Mutations in an antibody Fv modelled against the iron-sulfur cluster assembly protein CyaY

The starting design was an antibody Fv positioned across the strands and an adjacent loop of an alphaproteobacterial CyaY. All structures and effects were computed rather than measured.

Target: MTIDESGFETLAEQWLERLSRALEAASDDIDVELLGGVLTAELEDGRTFVLNKHAPLRQLWLSSPLSGASHFDHAEGSWRSTRGGRDLASTLVEDFARAGIVLDLER

Starting design: VH: EVQLVESGGGLMRPGGSLKLSCAASGFTFEDAEFSWVRQTPEKRLEWVAYIEFIMNFKYYADTEKGRFTISRDNAKNTLYLQLSSLKIEDTAMYYCVRDDGSDANSFYWGQGTSVTVSS VL: DIKMTQSPSSMYASLGERVTFTCKASQDIYNALSWFQQRPGKSPKTLIYRTSSLADGVPSRFSGSGSGQDYSLTISSLEYEDMGVYFCLQYDGPPETFGGGTKLELK

Predicted complex (target, then binder):
């Protein structure tokens, strides 16, 4: 399935807003900010996750202090890794679990 | 088009230090992520270190932790690996690798620079 | 660390033969697997990423397949320039780990 730039912007924005709410619900100790298509989540110890939109490639780009950099495109209702591996939701759930935080992205 | 050229290798004694460089061209360097990978005399490939671009986070193989430092200079389009406290088992060909998923090929390899550690 | 076991360690084959190499991971790597070719005296060159995607400029006689823990690389009709050593790599996250390589020689 090919998505156009307008579809990408909508899906990316919705996903980032959902993630922001899930992080805020998961812990009062995470400093979460979503501005201009960039989500940052700073842990108590200063480690920082960054997830941003990359519109030219229609990707979401993650910098995780635990799992490193990852890039995701949208397919079949999920944000999948561009070169294999866990999808975006699984990566974040597992990374936050390693930091002692239960992240619920399902509702 | 993507070019990665390593330099700075040489013959060293155990306990020595050496700084490897990787000059890059043909892509936007500051948006890229990189690894150093080494190939031992037995021809095995071993991942050594990785640097991502957003926060400049750095990741190291457990056996090199504390002895090696990866860094980048975006103004010079150059990646570095500082090797310290060298051991005989650090003898290898060291490759600079563009190691990120934003490009269809995913991995681009340099030519390698040779490091030999012997008494 | 994820161990990658590559087989065979070496093989002899004739021009035009179909050859297959295998790579087994010690755990699921979610298709985050690449194949590289190293010709004698040269640096490695990327053939395949995400298990089955051909890197740019790679001939269509190369194909990759697999899932879970079991992956393979096939050359449908061997050509002289295919001589060398083939490595697999899992990159599901740091640490990345390589297989031991398969050396391909002409009969």
């Amino acid at each position: 399935m090919t998505i156009d730039e307008s579809g990408f912007e909508t899906l990316a924005e919705q996903w980032l807003e959902r993630l922001s709410r899930a992080l805020e619900a998961a812990s009062d100790d995470i400093d979460v900010e979503l501005l201009g298509g960039v989500l940052t989540a700073e842990l108590e110890d200063g480690r920082t996750f960054v997830l941003n939109k990359h519109a030219p490639l229609r990707q979401l780009w993650l910098s995780s202090p635990l799992s490193g950099a990852s890039h995701f495109d949208h397919a079949e209702g999920s944000w999948r890794s561009t070169r294999g591996g866990r999808d975006l939701a699984s990566t974040l759930v597992e990374d936050f679990a390693r930091a002692g935080i239960v992240l619920d992205l399902e509702r | 088009e993507v070019q990665l050229v390593e330099s700075g290798g040489g013959l060293m004694r155990p306990g020595g230090s050496l700084k490897l460089s990787c000059a890059a061209s043909g892509f936007t360097f500051e948006d890229a992520e990189f690894s150093w990978v080494r190939q031992t005399p037995e021809k095995r490939l071993e991942w050594v270190a990785y640097i991502e671009f957003i926060m400049n986070f750095k990741y190291y193989a457990d056996t090199e932790k504390g002895r090696f430092t990866i860094s980048r200079d975006n103004a010079k389009n150059t990646l570095y690996l500082q090797l310290s406290s060298l051991k005989i088992e650090d003898t290898a060909m060291y490759y600079c690798v563009r190691d990120d998923g934003s490009d269809a090929n995913s991995f681009y390899w340099g030519q390698g620079t040779s490091v030999t550690v012997s008494s | 660390d994820i161990k990658m076991t590559q087989s065979p360690s070496s093989m002899y084959a004739s021009l035009g033969e179909r050859v297959t190499f295998t790579c087994k991971a010690s755990q699921d790597i979610y298709n985050a697997l690449s194949w590289f070719q190293q010709r004698p005296g040269k640096s490695p060159k990327t053939l395949i990423y995400r298990t089955s995607s051909l890197a740019d400029g790679v001939p269509s006689r190369f194909s990759g397949s697999g899932s879970g823990q079991d992956y393979s690389l096939t050359i449908s009709s061997l050509e002289y320039e295919d001589m060398g050593v083939y490595f697999c790599l899992q990159y599901d996250g740091p640490p990345e780990t390589f297989g031991g390589g398969t050396k391909l020689e002409l009969k």

Numbering is sequential along each chain. Binder residues are labelled HC (heavy chain) or LC (light chain); unlabelled residues belong to the target.

CDR-H2 lay against the strand residues Val50, Trp61, Ser63 and Ala69, while CDR-H3 and the light chain surrounded the loop from Thr82 to Arg86. There, HC Asp99 formed a salt bridge with Arg83, and LC Asp92 formed one with Arg86.

The first candidate combined LC Ala32Thr, Tyr91Trp and Asp92Glu, which seemed to hurt predicted binding badly. No reliable pose emerged. LC Ala32 had rested against Gly84 and LC Tyr91 had hydrogen-bonded to the Arg83 backbone, so larger side chains may have crowded the loop.

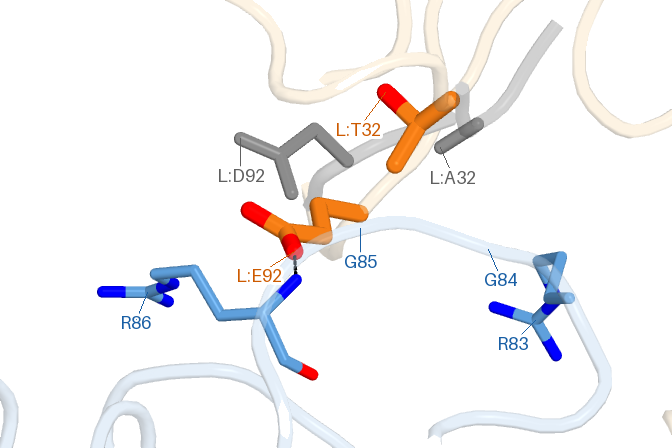
LC Asp92Glu and Ala32Thr near Arg83 to Arg86, with old side chains gray, new ones orange and target residues blue. These views use one predicted model apiece and draw its polar contacts as dashes; some don't hold up in repeat predictions, and the text doesn't count them.

Under HC Ile54Met and Ala104Gly with LC Asp92Glu, predicted binding was better. Flexible HC Met54 kept the packing on Val50 and Ser63, and the longer LC Glu92 added a backbone hydrogen bond to its salt bridge with Arg86. HC position 104 made no lasting contact. No mutation could be credited alone, and all three entered the working design.

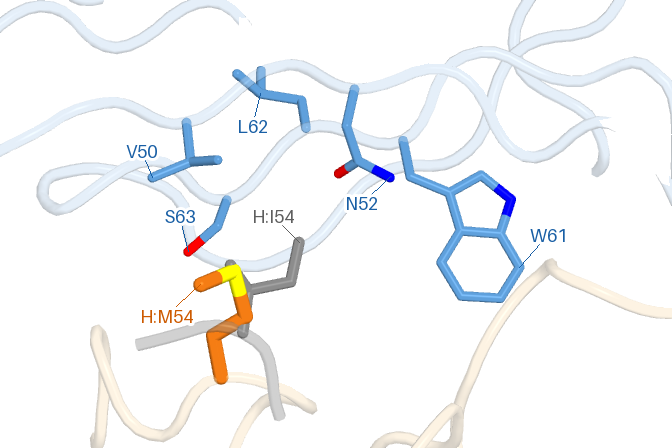
HC Ile54Met beside Val50, Trp61 and Ser63.

With HC Ser102Ala and LC Thr51Ala, modelled affinity probably rose above the working design's. HC Ala102 still packed on Trp61 and His71 but lacked the serine's backbone hydrogen bond to Gln59; LC position 51 stayed out of contact. A methyl group may suit those rings, although the contacts did not explain the gain. Both mutations were kept.

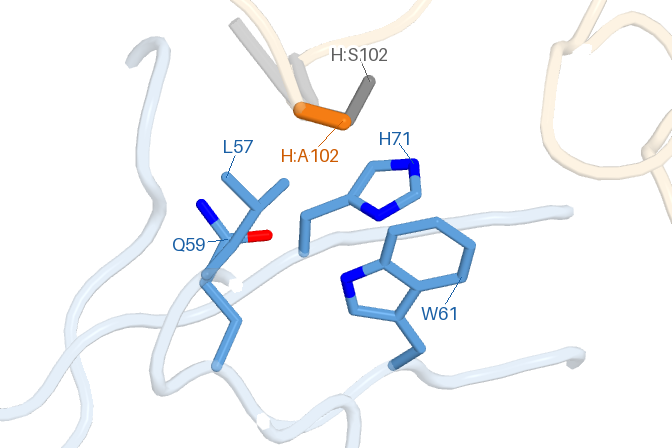
HC Ser102Ala beside Gln59, Trp61 and His71.

Predicted affinity for the HC Tyr50Phe, Asn56Gln and Asp99Trp candidate went down sharply, and no dependable pose was found. HC Asn56 had only grazed Ser63. The other mutations removed a hydroxyl where HC Tyr50 had bonded to the Ala69 backbone and the charge paired with Arg83, both plausible costs.

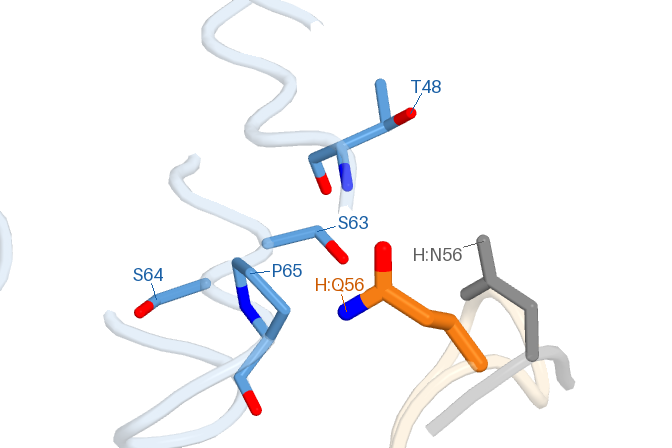
HC Asn56Gln, overlaid on the earlier pose, near Thr48, Ser63 and Pro65.

HC Asp99Tyr with LC Arg50Tyr and Glu96Leu seemed to hurt modelled binding severely. LC Tyr50 removed a positive charge near Arg80 but lost the hydrogen bond to the Thr82 backbone. HC Tyr99 hardly reached Arg83, and LC Leu96 lost a marginal contact with it. Although HC Glu33 took over the salt bridge, removing acids around this arginine was probably unfavorable.

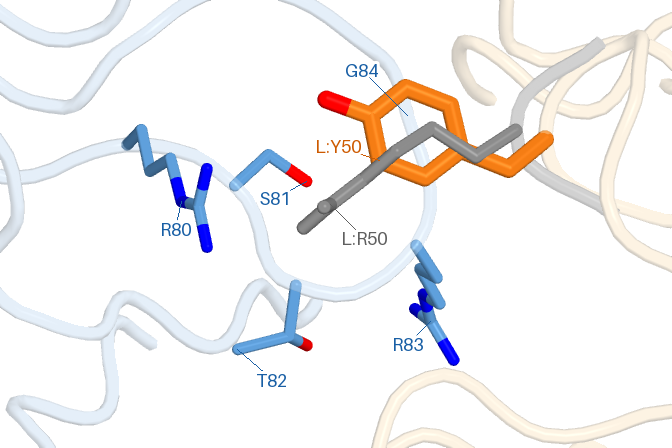
LC Arg50Tyr beside Arg80, Thr82, Arg83 and Gly84.

Under HC Phe53Lys and Gly101Ser, predicted binding was far worse, and the complex could not be modelled with confidence. HC Phe53 had covered Trp61, Ser63 and Ala69, while HC Gly101 had made a backbone hydrogen bond to Thr82. Losing either the flat ring or glycine's conformational freedom could have been responsible.

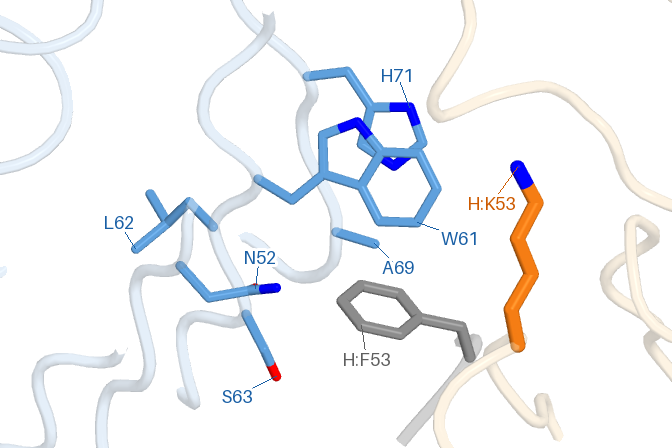
HC Phe53Lys near Trp61, Ser63 and Ala69.

With HC Asp31Thr, Tyr50Trp and Glu52Arg, computed affinity probably sank far below the working design's. HC Thr31 loosened the packing on Trp61, and HC Trp50 touched Ala69 without the former hydrogen bond. HC Arg52 exchanged a bond to Ser63 for bonds to Asn52 and the Trp61 backbone, which apparently did not compensate.

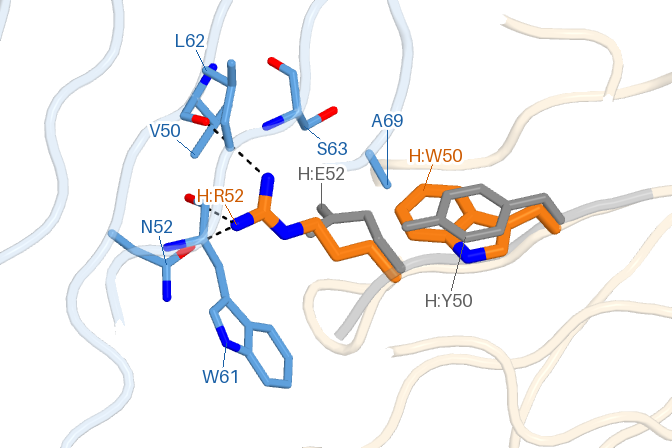
HC Glu52Arg and Tyr50Trp near Asn52, Trp61, Ser63 and Ala69, with the old binder overlaid on the new pose.

Predicted affinity for the HC Tyr50Gly and Phe57His candidate went down. HC Gly50 no longer reached Ala69. HC His57 hydrogen-bonded to Ser63 and the Thr48 backbone, but of the stretch from Pro65 to Gly68 that phenylalanine had covered, it retained only Pro65. Broad nonpolar contact may matter more here.

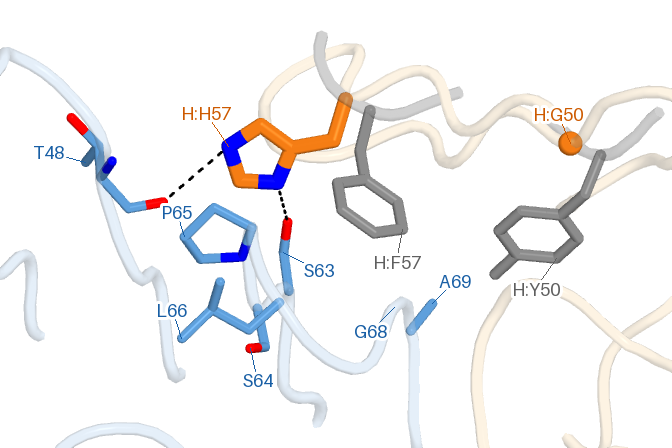
HC Phe57His and Tyr50Gly near Thr48, Ser63, Pro65 and Ala69.

HC Asn56Lys and Phe107Met with LC Tyr30Phe seemed to hurt predicted binding. Both heavy-chain positions had made only marginal contacts and gained nothing substantial. LC Phe30 preserved the packing on Gly85 and Arg86 and the backbone bond to Gly85, but lost the hydrogen bond to Arg86, suggesting a role for the hydroxyl.

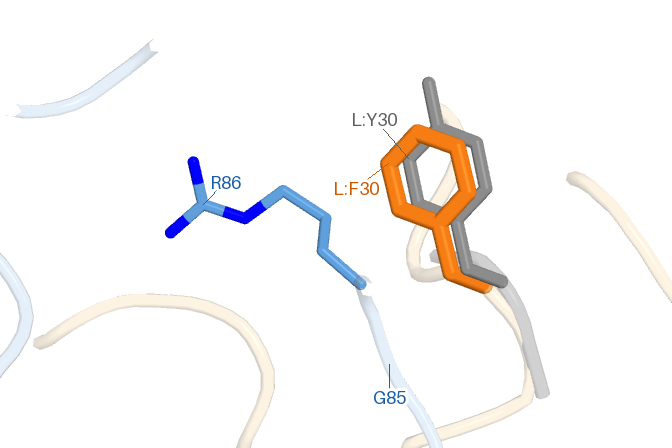
LC Tyr30Phe beside Gly85 and Arg86.

Under HC Glu52Leu and LC Tyr91Asp, modelled binding was much worse. HC Leu52 touched Ser63 but could not hydrogen-bond to its hydroxyl. LC Asp91 gained a salt bridge with Arg83 at the expense of the tyrosine's packing and backbone bond, so charge pairing alone appeared insufficient.

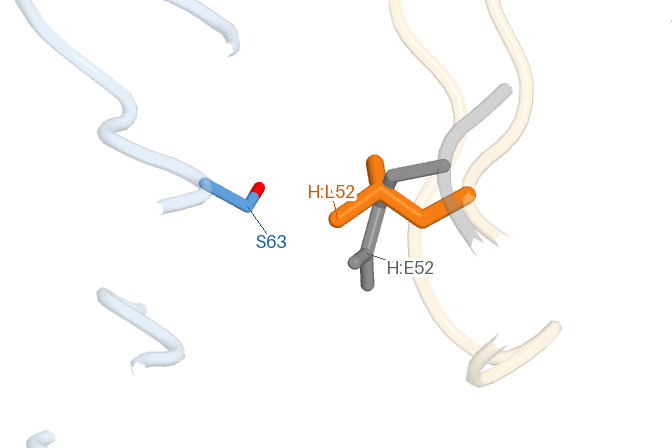
HC Glu52Leu beside Ser63, with the old binder overlaid on the new pose.

With HC Asp31Arg and Met54His plus LC Asn31His, predicted affinity probably fell well below the working design's. HC Arg31 contacted the target's His54 in place of Trp61, and LC position 31 remained peripheral. HC His54 kept the methionine's contacts and added Trp61 and a bond to Asn52. However, HC Tyr50 and Phe53 both lost hold of Ala69, perhaps reflecting a disturbed CDR-H2.

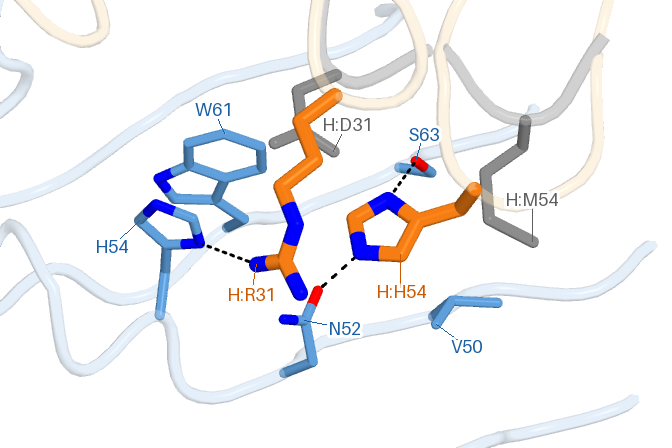
HC Met54His and Asp31Arg near Val50, Asn52, His54 and Trp61.

Predicted affinity for the HC Phe53Arg and LC Arg50Ser candidate went up. HC Arg53 gave up Ser63 and Ala69 but stayed on Trp61 and hydrogen-bonded to Asn52, as suits a flat, polar guanidinium group. LC Ser50 still touched Arg83, bonded to the backbone of Gly84 instead of Thr82, and removed the like charge near Arg80. Either could have helped, and both joined the working design.

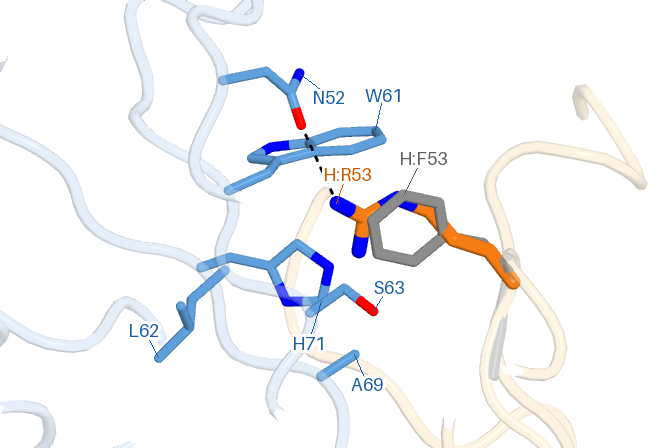
HC Phe53Arg beside Asn52 and Trp61.

HC Asp103Tyr with the reversion LC Ser50Arg seemed to hurt predicted binding greatly. HC Tyr103 reached Leu57, where the aspartate had made no stable contact. LC Arg50 regained its bond to Thr82, but HC Ser106 lost its hydrogen bond to Arg83 and LC Tyr49 its packing there. Arginine may fit this basic loop poorly, though its effect was not isolated.

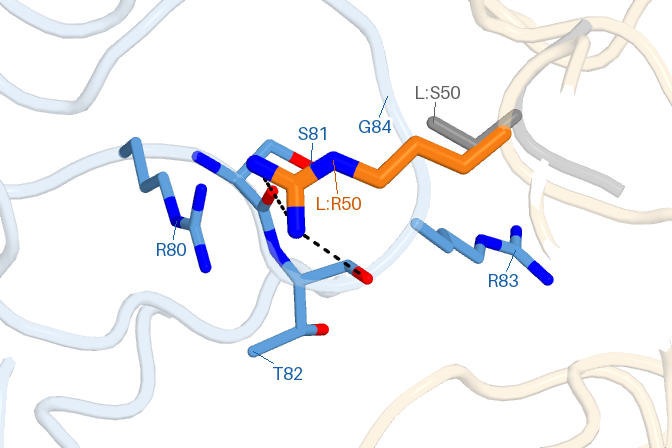
LC Ser50Arg beside Arg80, Thr82, Arg83 and Gly84.

Under HC Tyr50Glu and Asp100Tyr, computed binding was far worse. HC Tyr100 replaced a peripheral acid, packed on Trp61 and His71 and bonded to Gln59, while HC Glu50 lost the bond to Ala69. The pose shifted, suggesting that the new ring was accommodated at the cost of established contacts.

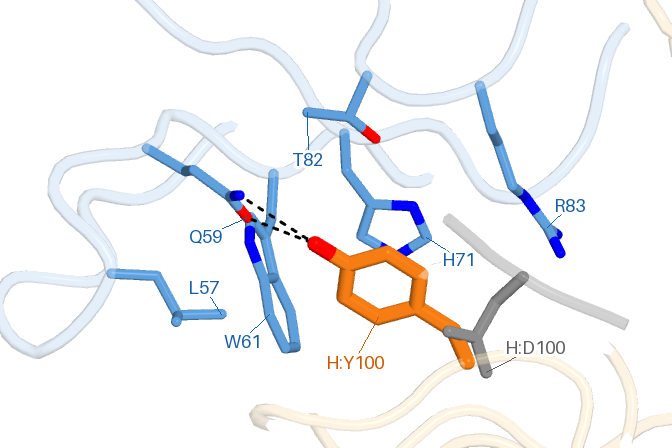
HC Asp100Tyr near Gln59, Trp61, His71 and Arg83.

With HC Ala102His and Ser106Tyr, modelled affinity probably sank far below the working design's, and no credible pose remained. HC Ala102 had fitted against Trp61 and His71, and HC Ser106 had hydrogen-bonded to Arg83. There may have been too little room for rings.

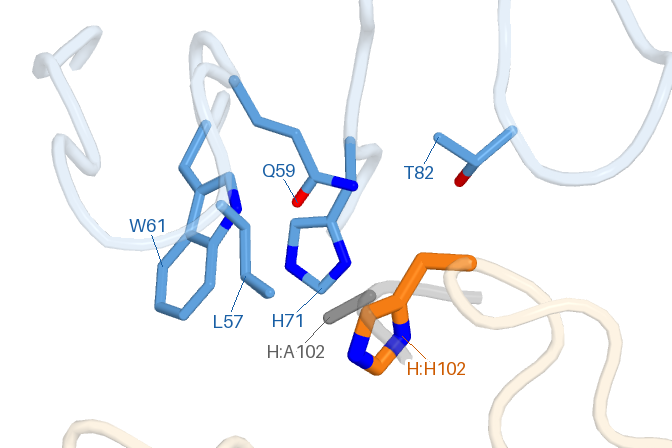
HC Ala102His near Gln59, Trp61 and His71.

Predicted affinity for the HC Glu33Val and Tyr50Phe candidate went down steeply. HC Val33 lost the hydrogen bond to His71 and most contact with Ala69, while HC Phe50 packed on Ala69 without bonding to its backbone. HC Asn56 also lost bonds to Thr48 and Ser63. Nonpolar replacements thus appeared to weaken a wider polar network.

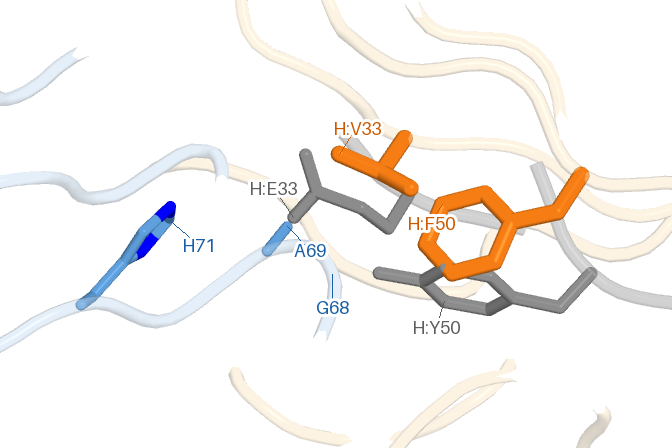
HC Glu33Val and Tyr50Phe near Gly68, Ala69 and His71.

The best design overall carried HC Phe53Arg, Ile54Met, Ser102Ala and Ala104Gly with LC Arg50Ser, Thr51Ala and Asp92Glu. Its predicted binding was far better than the starting design's, and its interface was modelled with confidence.

Final design: VH: EVQLVESGGGLMRPGGSLKLSCAASGFTFEDAEFSWVRQTPEKRLEWVAYIERMMNFKYYADTEKGRFTISRDNAKNTLYLQLSSLKIEDTAMYYCVRDDGADGNSFYWGQGTSVTVSS VL: DIKMTQSPSSMYASLGERVTFTCKASQDIYNALSWFQQRPGKSPKTLIYSASSLADGVPSRFSGSGSGQDYSLTISSLEYEDMGVYFCLQYEGPPETFGGGTKLELK

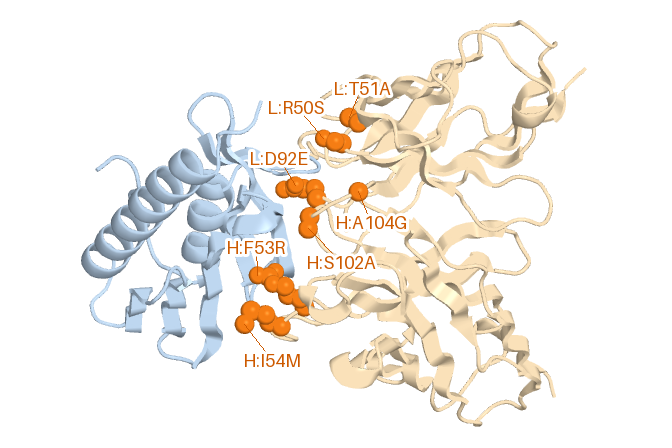
The final complex, with the target pale blue, the binder pale orange and side chains that differ from the start as orange spheres.

Because mutations were always combined, preferences at single positions remain inferences. On the strand face, the predictions favored arginine at HC 53 against Trp61 and Asn52, methionine at HC 54 over Val50, phenylalanine at HC 57 along Pro65 to Gly68, and a small alanine at HC 102 against Trp61 and His71. They also favored retaining the hydrogen bonds from HC Glu33 to His71, HC Tyr50 to Ala69, and HC Glu52 and Asn56 to Ser63.

At the basic loop, they favored an acid at HC 99 for Arg83, glycine at HC 101, small serines at HC 106 and LC 50, and tyrosines at LC 30 and 91. They argued against bulky rings in place of small CDR-H3 residues, positive charge near Arg80, and trading established hydrogen bonds or packing for new contacts.